Substitutions in a nanobody against an alkylphosphonate utilization protein

The target is an alkylphosphonate utilization protein from Bdellovibrionota.

Target sequence: MSEQNHNCPECNSSNTYPDGNMWACPECFHEWNPQAQDNPGDSTSSSESTPAFLDANGVPLSTGDTVATTKDLKMGKDTIKSGTKVKNIRLLDDPVDGHDIACKLPGHGSIYLKCSVVKKLS

Starting nanobody, numbered sequentially along its chain: EVQLVESGGGLVQPGGSLRLSCAASGRTISRMIFGWFRQAPGKGRELVASILWNVDFDYYPDSVEGRFTISRDNAKRMVYLQMNSLRAEDTAVYYCAAFRGYDDEDDYEYWGQGTQVTVSS

A model of the two together, with the target as the first chain:
């Protein structure tokens, strides 16, 4: 049934439903704004060439890079101290709540980070 | 907001297996990191597994690597911890937790009430 063009972008479920200005999937609990899906210019964080995965200093990042945090970062009562090294980052084309890095950090687990709070080390 | 309810704890013999379940409710859980933590008497909480809700990206510390497996069923709003080859030192209260990604602003964290796992002959 192609009448609905709002299939879940994560699991392609047709059981999606509108929730305010957003859509939600009861299958995977993914939430998205279909206007954002249709507006590539909405990533107009200015100069936009393509995905702007820039560190805090404007240096391009790539999946597999090593970065360091540039400030203390909090998640509840857990804190990642400034200067913490994070290896083998994965850049996300579809950021999660503004976080465009997924990574694994010993002691903190699988986490999401923003490019703006890290600096590239190599 | 987000509520987490653990279940599946209990008494098990060394070498045995147990699967913990975490029922999550709330509309924003799709943006969260899920983790299982444990706290043995006299110790702090220790992360034993974590998983990202929207990305297949799980993590285990060395102490449980190869024995514990985290998984999720997004349709049922469930997160699971499969624990195999259990040892006496795995005895602890196990907590399900949900977090947003790290920010320079306040993030919210949510914890379940915990479920006791006891590994004893």
């Amino acid at each position: 049934m192609s009448e609905q063009n709002h299939n879940c972008p994560e699991c392609n479920s047709s059981n999606t439903y509108p929730d305010g200005n957003m859509w939600a999937c009861p299958e995977c609990f993914h939430e998205w704004n279909p206007q954002a899906q249709d507006n590539p210019g909405d990533s107009t964080s200015s100069s936009e060439s393509t995905p702007a995965f820039l560190d805090a200093n404007g240096v391009p990042l790539s999946t597999g890079d090593t970065v360091a945090t540039t400030k203390d970062l909090k998640m509840g009562k857990d804190t990642i101290k400034s200067g913490t090294k994070v290896k083998n980052i994965r850049l996300l084309d579809d950021p999660v709540d503004g976080h465009d890095i997924a990574c694994k950090l010993p002691g903190h687990g699988s986490i999401y980070l923003k490019c703006s709070v890290v600096k590239k080390l190599s | 907001e987000v509520q987490l309810v653990e279940s599946g704890g209990g008494l098990v013999q060394p070498g045995g297996s147990l699967r913990l379940s975490c029922a999550a409710s709330g509309r924003t859980i799709s943006r969260m990191i899920f983790g299982w933590f444990r706290q043995a008497p006299g110790k702090g909480r220790e992360l034993v597994a974590s998983i990202l809700w929207n990305v297949d990206f799980d993590y285990y510390p060395d102490s449980v690597e190869g024995r514990f497996t985290i998984s999720r069923d997004n349709a049922k709003r469930m997160v699971y911890l499969q624990m195999n080859s259990l040892r006496a030192e795995d005895t602890a209260v196990y907590y399900c937790a949900a977090f947003r990604g790290y920010d320079d602003e306040d993030d919210y964290e949510y914890w379940g009430q915990g479920t006791q796992v006891t590994v004893s002959s």

All structures and binding outcomes here come from computation, not measurement.

Mutant 1. What does Arg31→Glu + Asp58→Tyr do to the starting design?

Result: Predicted affinity is about the same, so the start remains the running best. In CDR1, binder Arg31's salt bridge to target Asp97 gives way to a glutamate that still touches it despite the like charge. In CDR2, Tyr58 keeps the backbone hydrogen bond to target Lys104. A new contact between binder Val55 and target Leu92 may offset the poorer charge pairing.

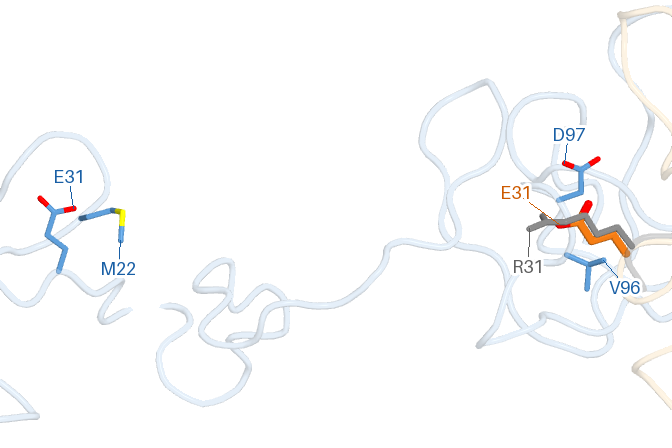
Arg31→Glu near target Glu31, Val96 and Asp97, with the old side chain gray, the new one orange and target residues blue. Throughout, dashed lines are the polar contacts of just the one model drawn; the description keeps to bonds found in a majority of the models.

Mutant 2. How does Ile33→Trp + Ser50→Ile fare?

Result: It is predicted to bind far worse and is dropped. Binder Ile33 originally rests on target Ile111 and Tyr112, while Ser50 hydrogen-bonds to target Ser110. The mutant cannot be placed reliably, so crowding and the missing hydroxyl are only plausible causes.

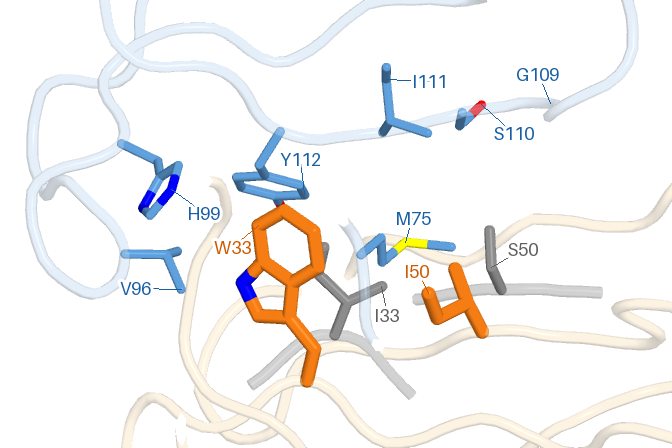
Ile33→Trp + Ser50→Ile beside target Ser110, Ile111 and Tyr112.

Mutant 3. What follows from Phe57→Arg + Tyr59→Leu in CDR2?

Result: Predicted affinity is lower, and the start is kept. There, binder Phe57 lies against target Arg90, Ala102, Cys103 and Lys104, and Tyr59 covers target Lys104, Pro106, Gly109 and Ser110. No dependable pose emerges for the mutant, but arginine might be repelled by those basic residues, and leucine offers less surface than a ring.

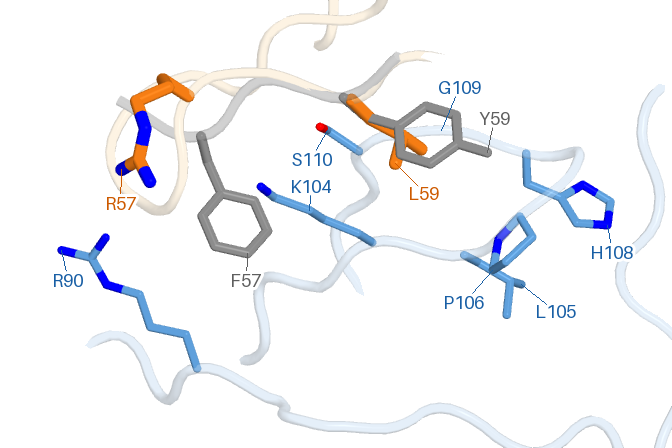
Phe57→Arg + Tyr59→Leu, laid onto the earlier pose, near target Arg90, Lys104 and Pro106.

Mutant 4. How does Arg100→Tyr + Asp104→Gln in CDR3 compare?

Result: The calculation has no real preference, and the start stays. Binder Arg100 gives up its salt bridge to target Asp97, and the tyrosine finds no lasting partner. Binder Asp104's bridge to target Lys71 also goes, with glutamine only grazing target Leu73. Neither bridge appears essential here, perhaps because water competes for such charges.

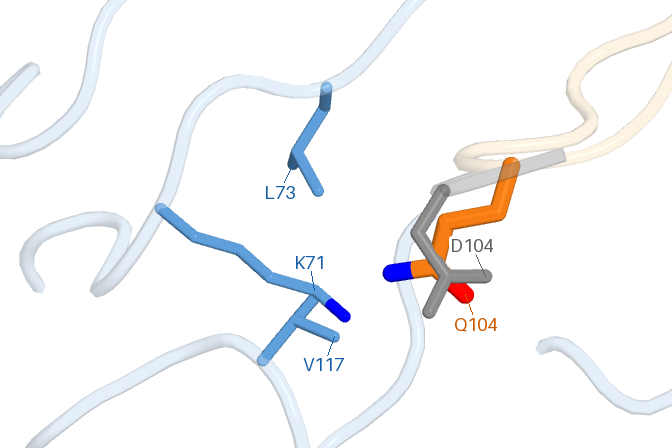
Asp104→Gln with target Lys71, Leu73 and Val117.

Mutant 5. What happens with Asp106→Tyr + Asp107→Tyr in CDR3?

Result: Predicted affinity is higher, and this becomes the running best. Binder Asp107 only skims target Lys74, Met75 and Gly76, whereas Tyr107 settles against Met75 and Gly76. An aromatic ring probably suits the nonpolar methionine better than a carboxylate does. Binder Tyr106 makes no consistent contact, though removing a charge there could matter. Elsewhere, binder Val55 reaches target Leu92, and binder Glu109 stops packing against target Gly76.

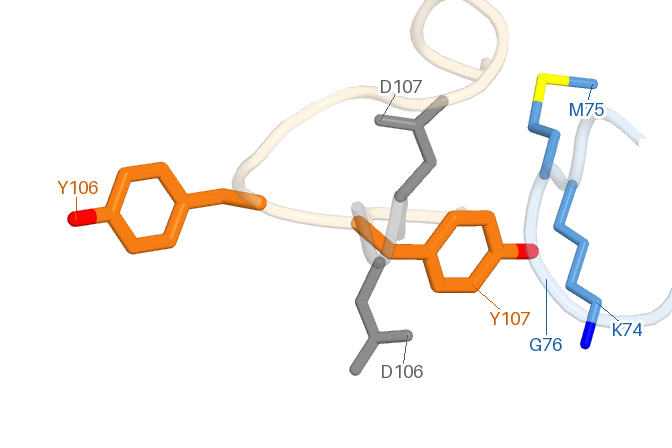
Asp106→Tyr + Asp107→Tyr with target Lys74, Met75 and Gly76.

Mutant 6. What is the effect of Leu52→Pro + Asn54→Ala in CDR2?

Result: It is predicted to bind about as well as mutant 5, which is kept. Binder Pro52 retains leucine's contacts with target Ser110 and Tyr112 but misses Ala102 and Ile111. Possibly in compensation, binder Ala54 meets target Val96, where asparagine only brushes target Tyr112, and binder Arg31 gains a salt bridge to target Asp19.

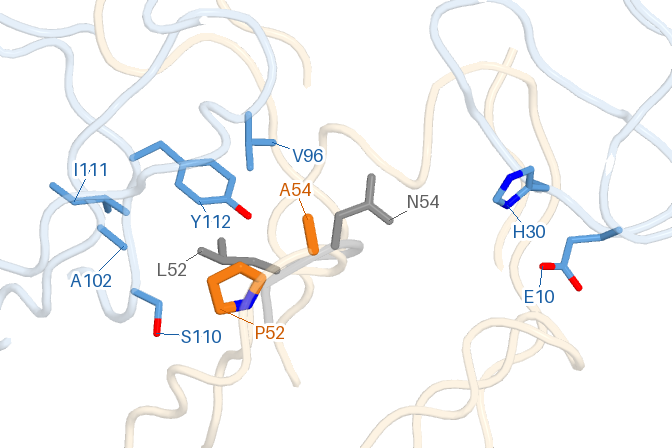
Leu52→Pro + Asn54→Ala among target Val96, Ala102, Ile111 and Tyr112.

Mutant 7. How does Asn54→Ala + Phe57→Met fare?

Result: The calculation favors it, and both substitutions are carried forward. Binder Met57 touches the same target residues as phenylalanine (Arg90, Ala102, Cys103 and Lys104), though its backbone hydrogen bond to target Ser110 is gone. Binder Val55 gains one to target Arg90, and Ala54 is only lightly engaged. Flexible methionine may let the loop seat more comfortably, but its share of the gain is not isolated.

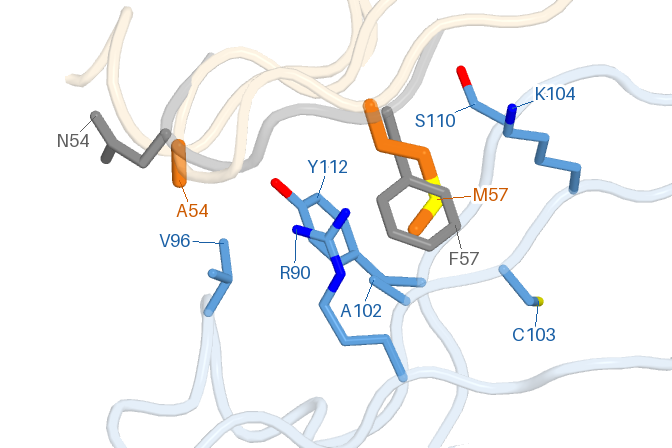
Asn54→Ala + Phe57→Met near target Arg90, Val96, Cys103 and Lys104.

Mutant 8. What does Leu52→Met + Asp103→Gln do?

Result: It is predicted to bind worse than mutant 7 and is set aside. Binder Met52 keeps leucine's partners, while Gln103 adds packing against target Leu73 and hydrogen bonds to target His99 and the Tyr112 backbone. These contacts do not explain the decline. Losses elsewhere, such as binder Tyr59's contact with target Ser110, may contribute.

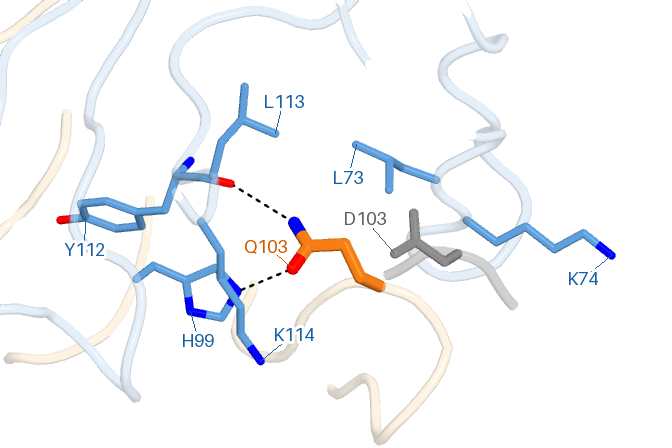
Asp103→Gln with target Leu73, Lys74, His99 and Tyr112.

Mutant 9. Where does Ser50→His + Tyr107→Ser lead?

Result: Predicted affinity is much lower, so mutant 7 stays. The pair replaces both the binder hydroxyl that bonds to target Ser110 and the ring that covers target Met75 and Gly76. Histidine may be too large for the first site and serine too small for the second, but the modelled pose is too uncertain to tell.

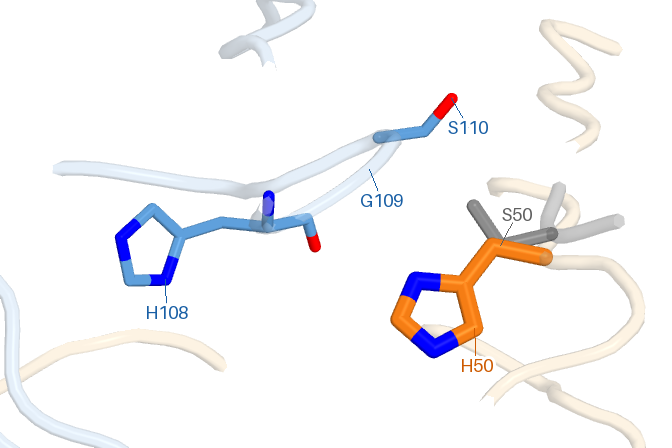
Ser50→His beside target His108, Gly109 and Ser110.

Mutant 10. How does the calculation treat Leu52→Tyr + Val55→Trp?

Result: The pair is strongly disfavored and is not kept. In the running best, Leu52 nestles among target Ala102, Ser110, Ile111 and Tyr112, and Val55 touches target Leu92. Large rings may not fit there, although there is no trustworthy mutant pose to confirm this.

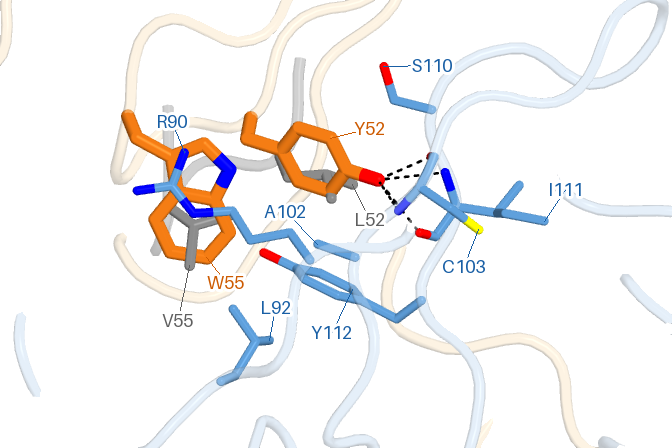
Leu52→Tyr + Val55→Trp near target Leu92, Ala102 and Tyr112.

Mutant 11. What comes of Asp58→Tyr + Asp104→Trp?

Result: Predicted affinity is lower, leaving mutant 7 in place. Binder Asp58 now has a salt bridge to target Lys104, absent at the start, so tyrosine may cost more than in mutant 1. Binder Trp104 also makes only glancing contact with target Lys74, and binder Asp103 loses its backbone hydrogen bond to that lysine. Either substitution could be responsible.

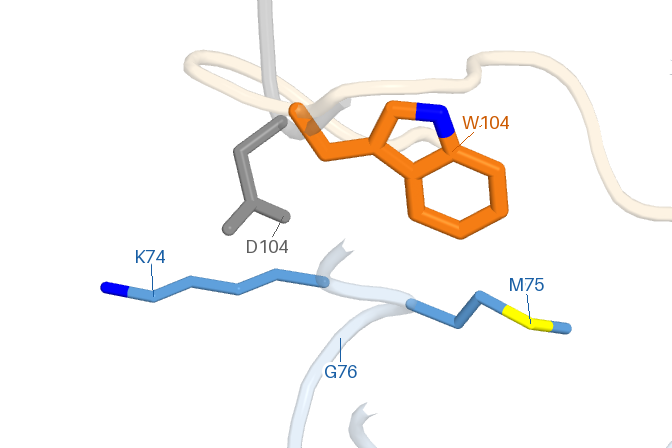
Asp104→Trp with target Lys74, Met75 and Gly76.

Mutant 12. How does Tyr102→Ile + Asp104→Tyr compare?

Result: It is predicted to bind better and becomes the running best. The pose shifts, and binder position 104 leaves target Lys74 to lie against Leu73, Lys114 and Val117, hydrogen-bonding to the Lys114 backbone. Tyrosine plausibly suits this patch by combining a nonpolar face with a hydroxyl, which tryptophan lacks. Binder Asp103 trades its backbone bond to target Lys74 for a salt bridge to Lys114. Binder Ile102 gives up tyrosine's contact with target His99 and finds no stable replacement.

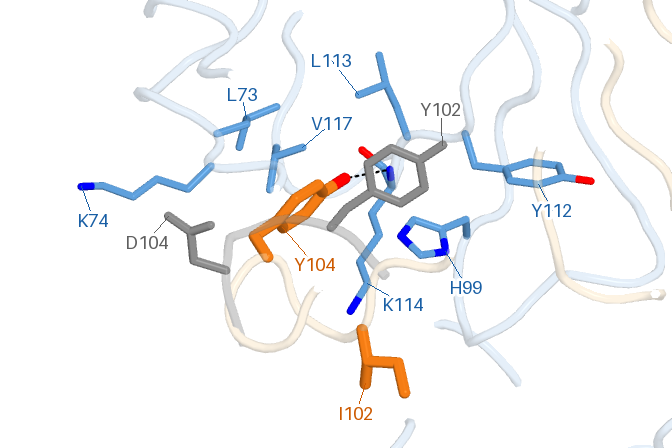
Tyr102→Ile + Asp104→Tyr near target Leu73, His99, Lys114 and Val117, with the parent laid onto the mutant's pose.

Mutant 13. What happens with Asp58→Tyr + Tyr107→Arg?

Result: The calculation disfavors it, and mutant 12 is retained. Binder Tyr58 keeps the backbone hydrogen bond to target Lys104 but cannot form the salt bridge, while Arg107 lets go of target Met75 and Gly76. Binder Tyr104 also loses its hold on target Lys114. Added packing elsewhere, including binder Phe99 on target Met75, apparently does not make up for this.

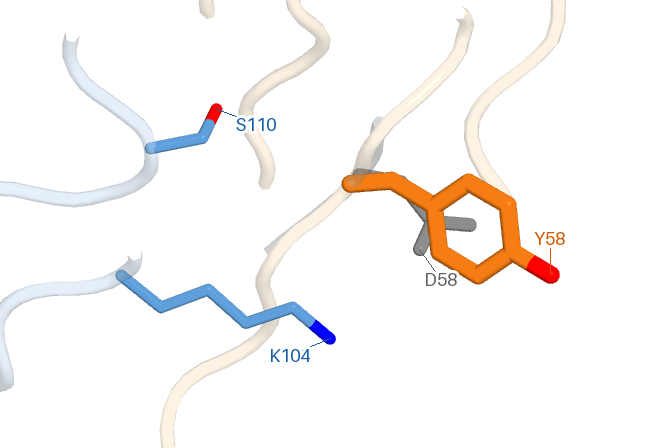
Asp58→Tyr beside target Lys104 and Ser110.

Mutant 14. What is the effect of Ile29→Thr + Met57→Trp?

Result: Predicted affinity is far lower, and the pair is dropped. Binder Thr29 hydrogen-bonds to target Glu31, where isoleucine has no regular partner, and Trp57 keeps methionine's neighbors. However, binder Asp58 loses its salt bridge, and binder Ile51 and Tyr59 lose contacts with target Ser110. The bulky indole may be displacing the surrounding CDR2 residues.

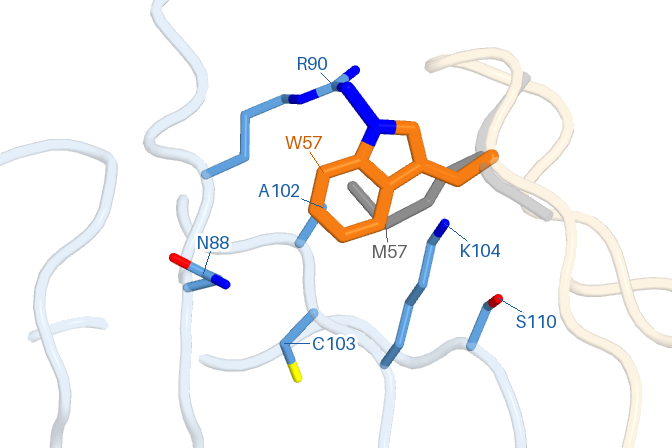
Met57→Trp among target Arg90, Ala102, Cys103 and Lys104.

Mutant 15. How does Tyr59→Asp + Tyr104→Asp fare?

Result: It is predicted to bind worse, so mutant 12 stays. In a shifted pose, binder Asp59 touches target Lys104 and Gly109 but not Pro106 or Ser110. Binder Asp104 forms a salt bridge to target Lys114 while abandoning Leu73 and Val117. The new charge pair seems a poor trade for the aromatic packing, and binder Asp58's bridge is lost as well.

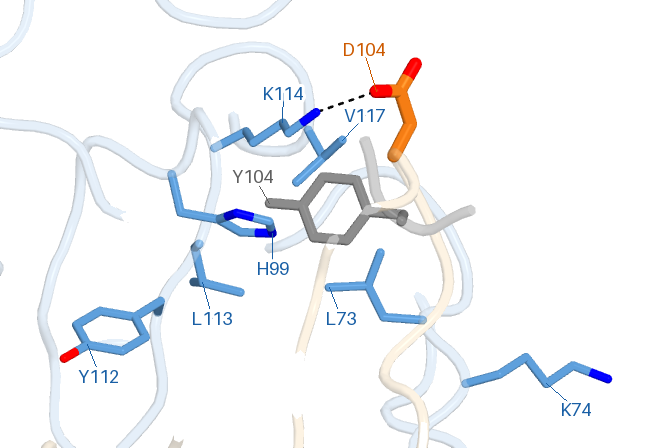
Tyr104→Asp with target Leu73, Lys114 and Val117.

Mutant 16. What follows from Leu52→Ile + Ala54→Lys?

Result: It is heavily disfavored by the calculation and is discarded. Binder Ile52 has the same partners as leucine, and Lys54 improves on alanine's light touch with a salt bridge to target Asp94, so these contacts leave the drop unexplained. Binder Ile51 does lose its backbone hydrogen bond to target Ser110, perhaps because branching close to the backbone at position 52 disturbs it.

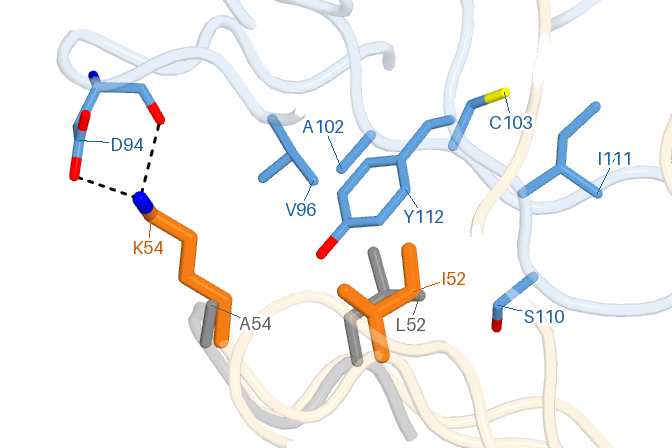
Leu52→Ile + Ala54→Lys near target Asp94, Val96, Ser110 and Tyr112.

Mutant 17. What does Gly26→Asp + Val55→Leu do?

Result: Predicted affinity is lower, and the running best is unchanged. Binder Leu55 still touches target Leu92, but its backbone hydrogen bond to target Arg90 disappears, as does binder Asp58's salt bridge. The longer side chain may nudge CDR2. Binder position 26 has no persistent contact either way, though losing glycine could alter the shape of CDR1.

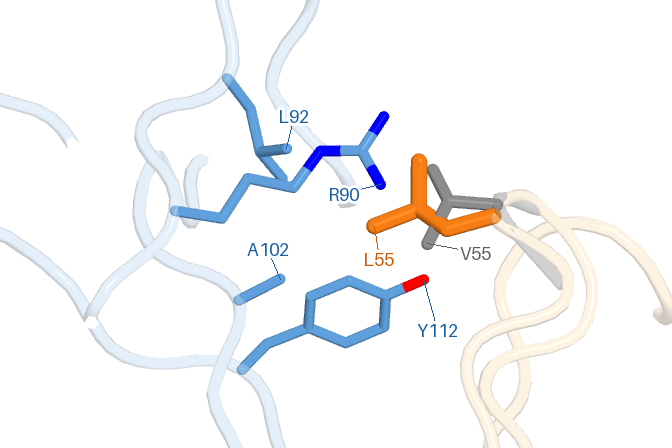
Val55→Leu near target Arg90 and Leu92, with the parent laid onto the mutant's pose.

Mutant 18. How does Arg31→Tyr + Leu52→Pro compare?

Result: It is predicted to bind worse and is not adopted. Binder Tyr31 stays against target Val96 and Asp97 but forfeits arginine's salt bridges to target Glu31 and Asp97. Binder Pro52 again misses target Ala102 and Ile111, and CDR2 loses backbone hydrogen bonds to target Arg90 and Ser110. Since mutants 1 and 6 tolerate changes at these positions, the cost probably depends on context.

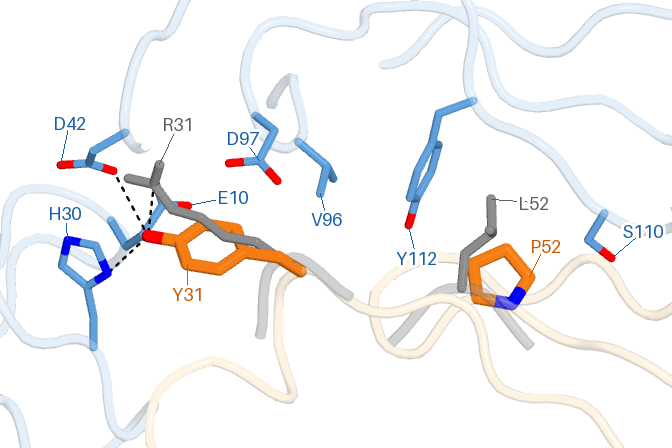
Arg31→Tyr + Leu52→Pro with target Val96, Asp97, Ser110 and Tyr112.

The best design overall is mutant 12, which is predicted to bind far better than the start and has a confidently modelled interface. It carries Asn54→Ala + Phe57→Met + Tyr102→Ile + Asp104→Tyr + Asp106→Tyr + Asp107→Tyr.

Final sequence: EVQLVESGGGLVQPGGSLRLSCAASGRTISRMIFGWFRQAPGKGRELVASILWAVDMDYYPDSVEGRFTISRDNAKRMVYLQMNSLRAEDTAVYYCAAFRGIDYEYYYEYWGQGTQVTVSS

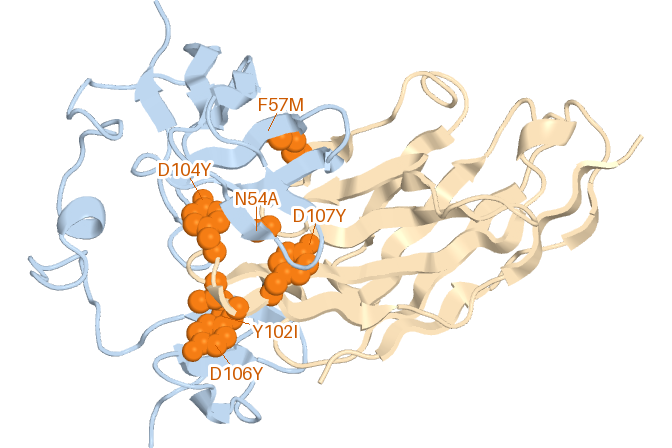
The whole final complex, with the target pale blue, the binder pale orange and side chains that differ from the start as orange spheres.

What does this target want from a binder? Because the substitutions come in pairs, preferences at single positions are inferences. CDR2 carries much of the interface, along target Arg90, Ala102 to Lys104, and Gly109 to Tyr112. In that part of the binder, the predictions favor a small hydrogen-bonding serine at 50, leucine at 52, compact valine at 55, flexible methionine at 57, an acid at 58 facing target Lys104, and an aromatic ring at 59.

In CDR3, they favor tyrosine over aspartate at 104, against target Leu73 and Val117, and at 107, against target Met75. Binder Asp103 pairs with target Lys114, while binder Arg31 and Arg100 face target Glu31 and Asp97. The predictions argue against bulky replacements at binder positions 33, 50, 52 and 55, tryptophan at 57, and removing the packed tyrosines. They also caution against adding a salt bridge or hydrogen bond at the expense of CDR2's existing contacts.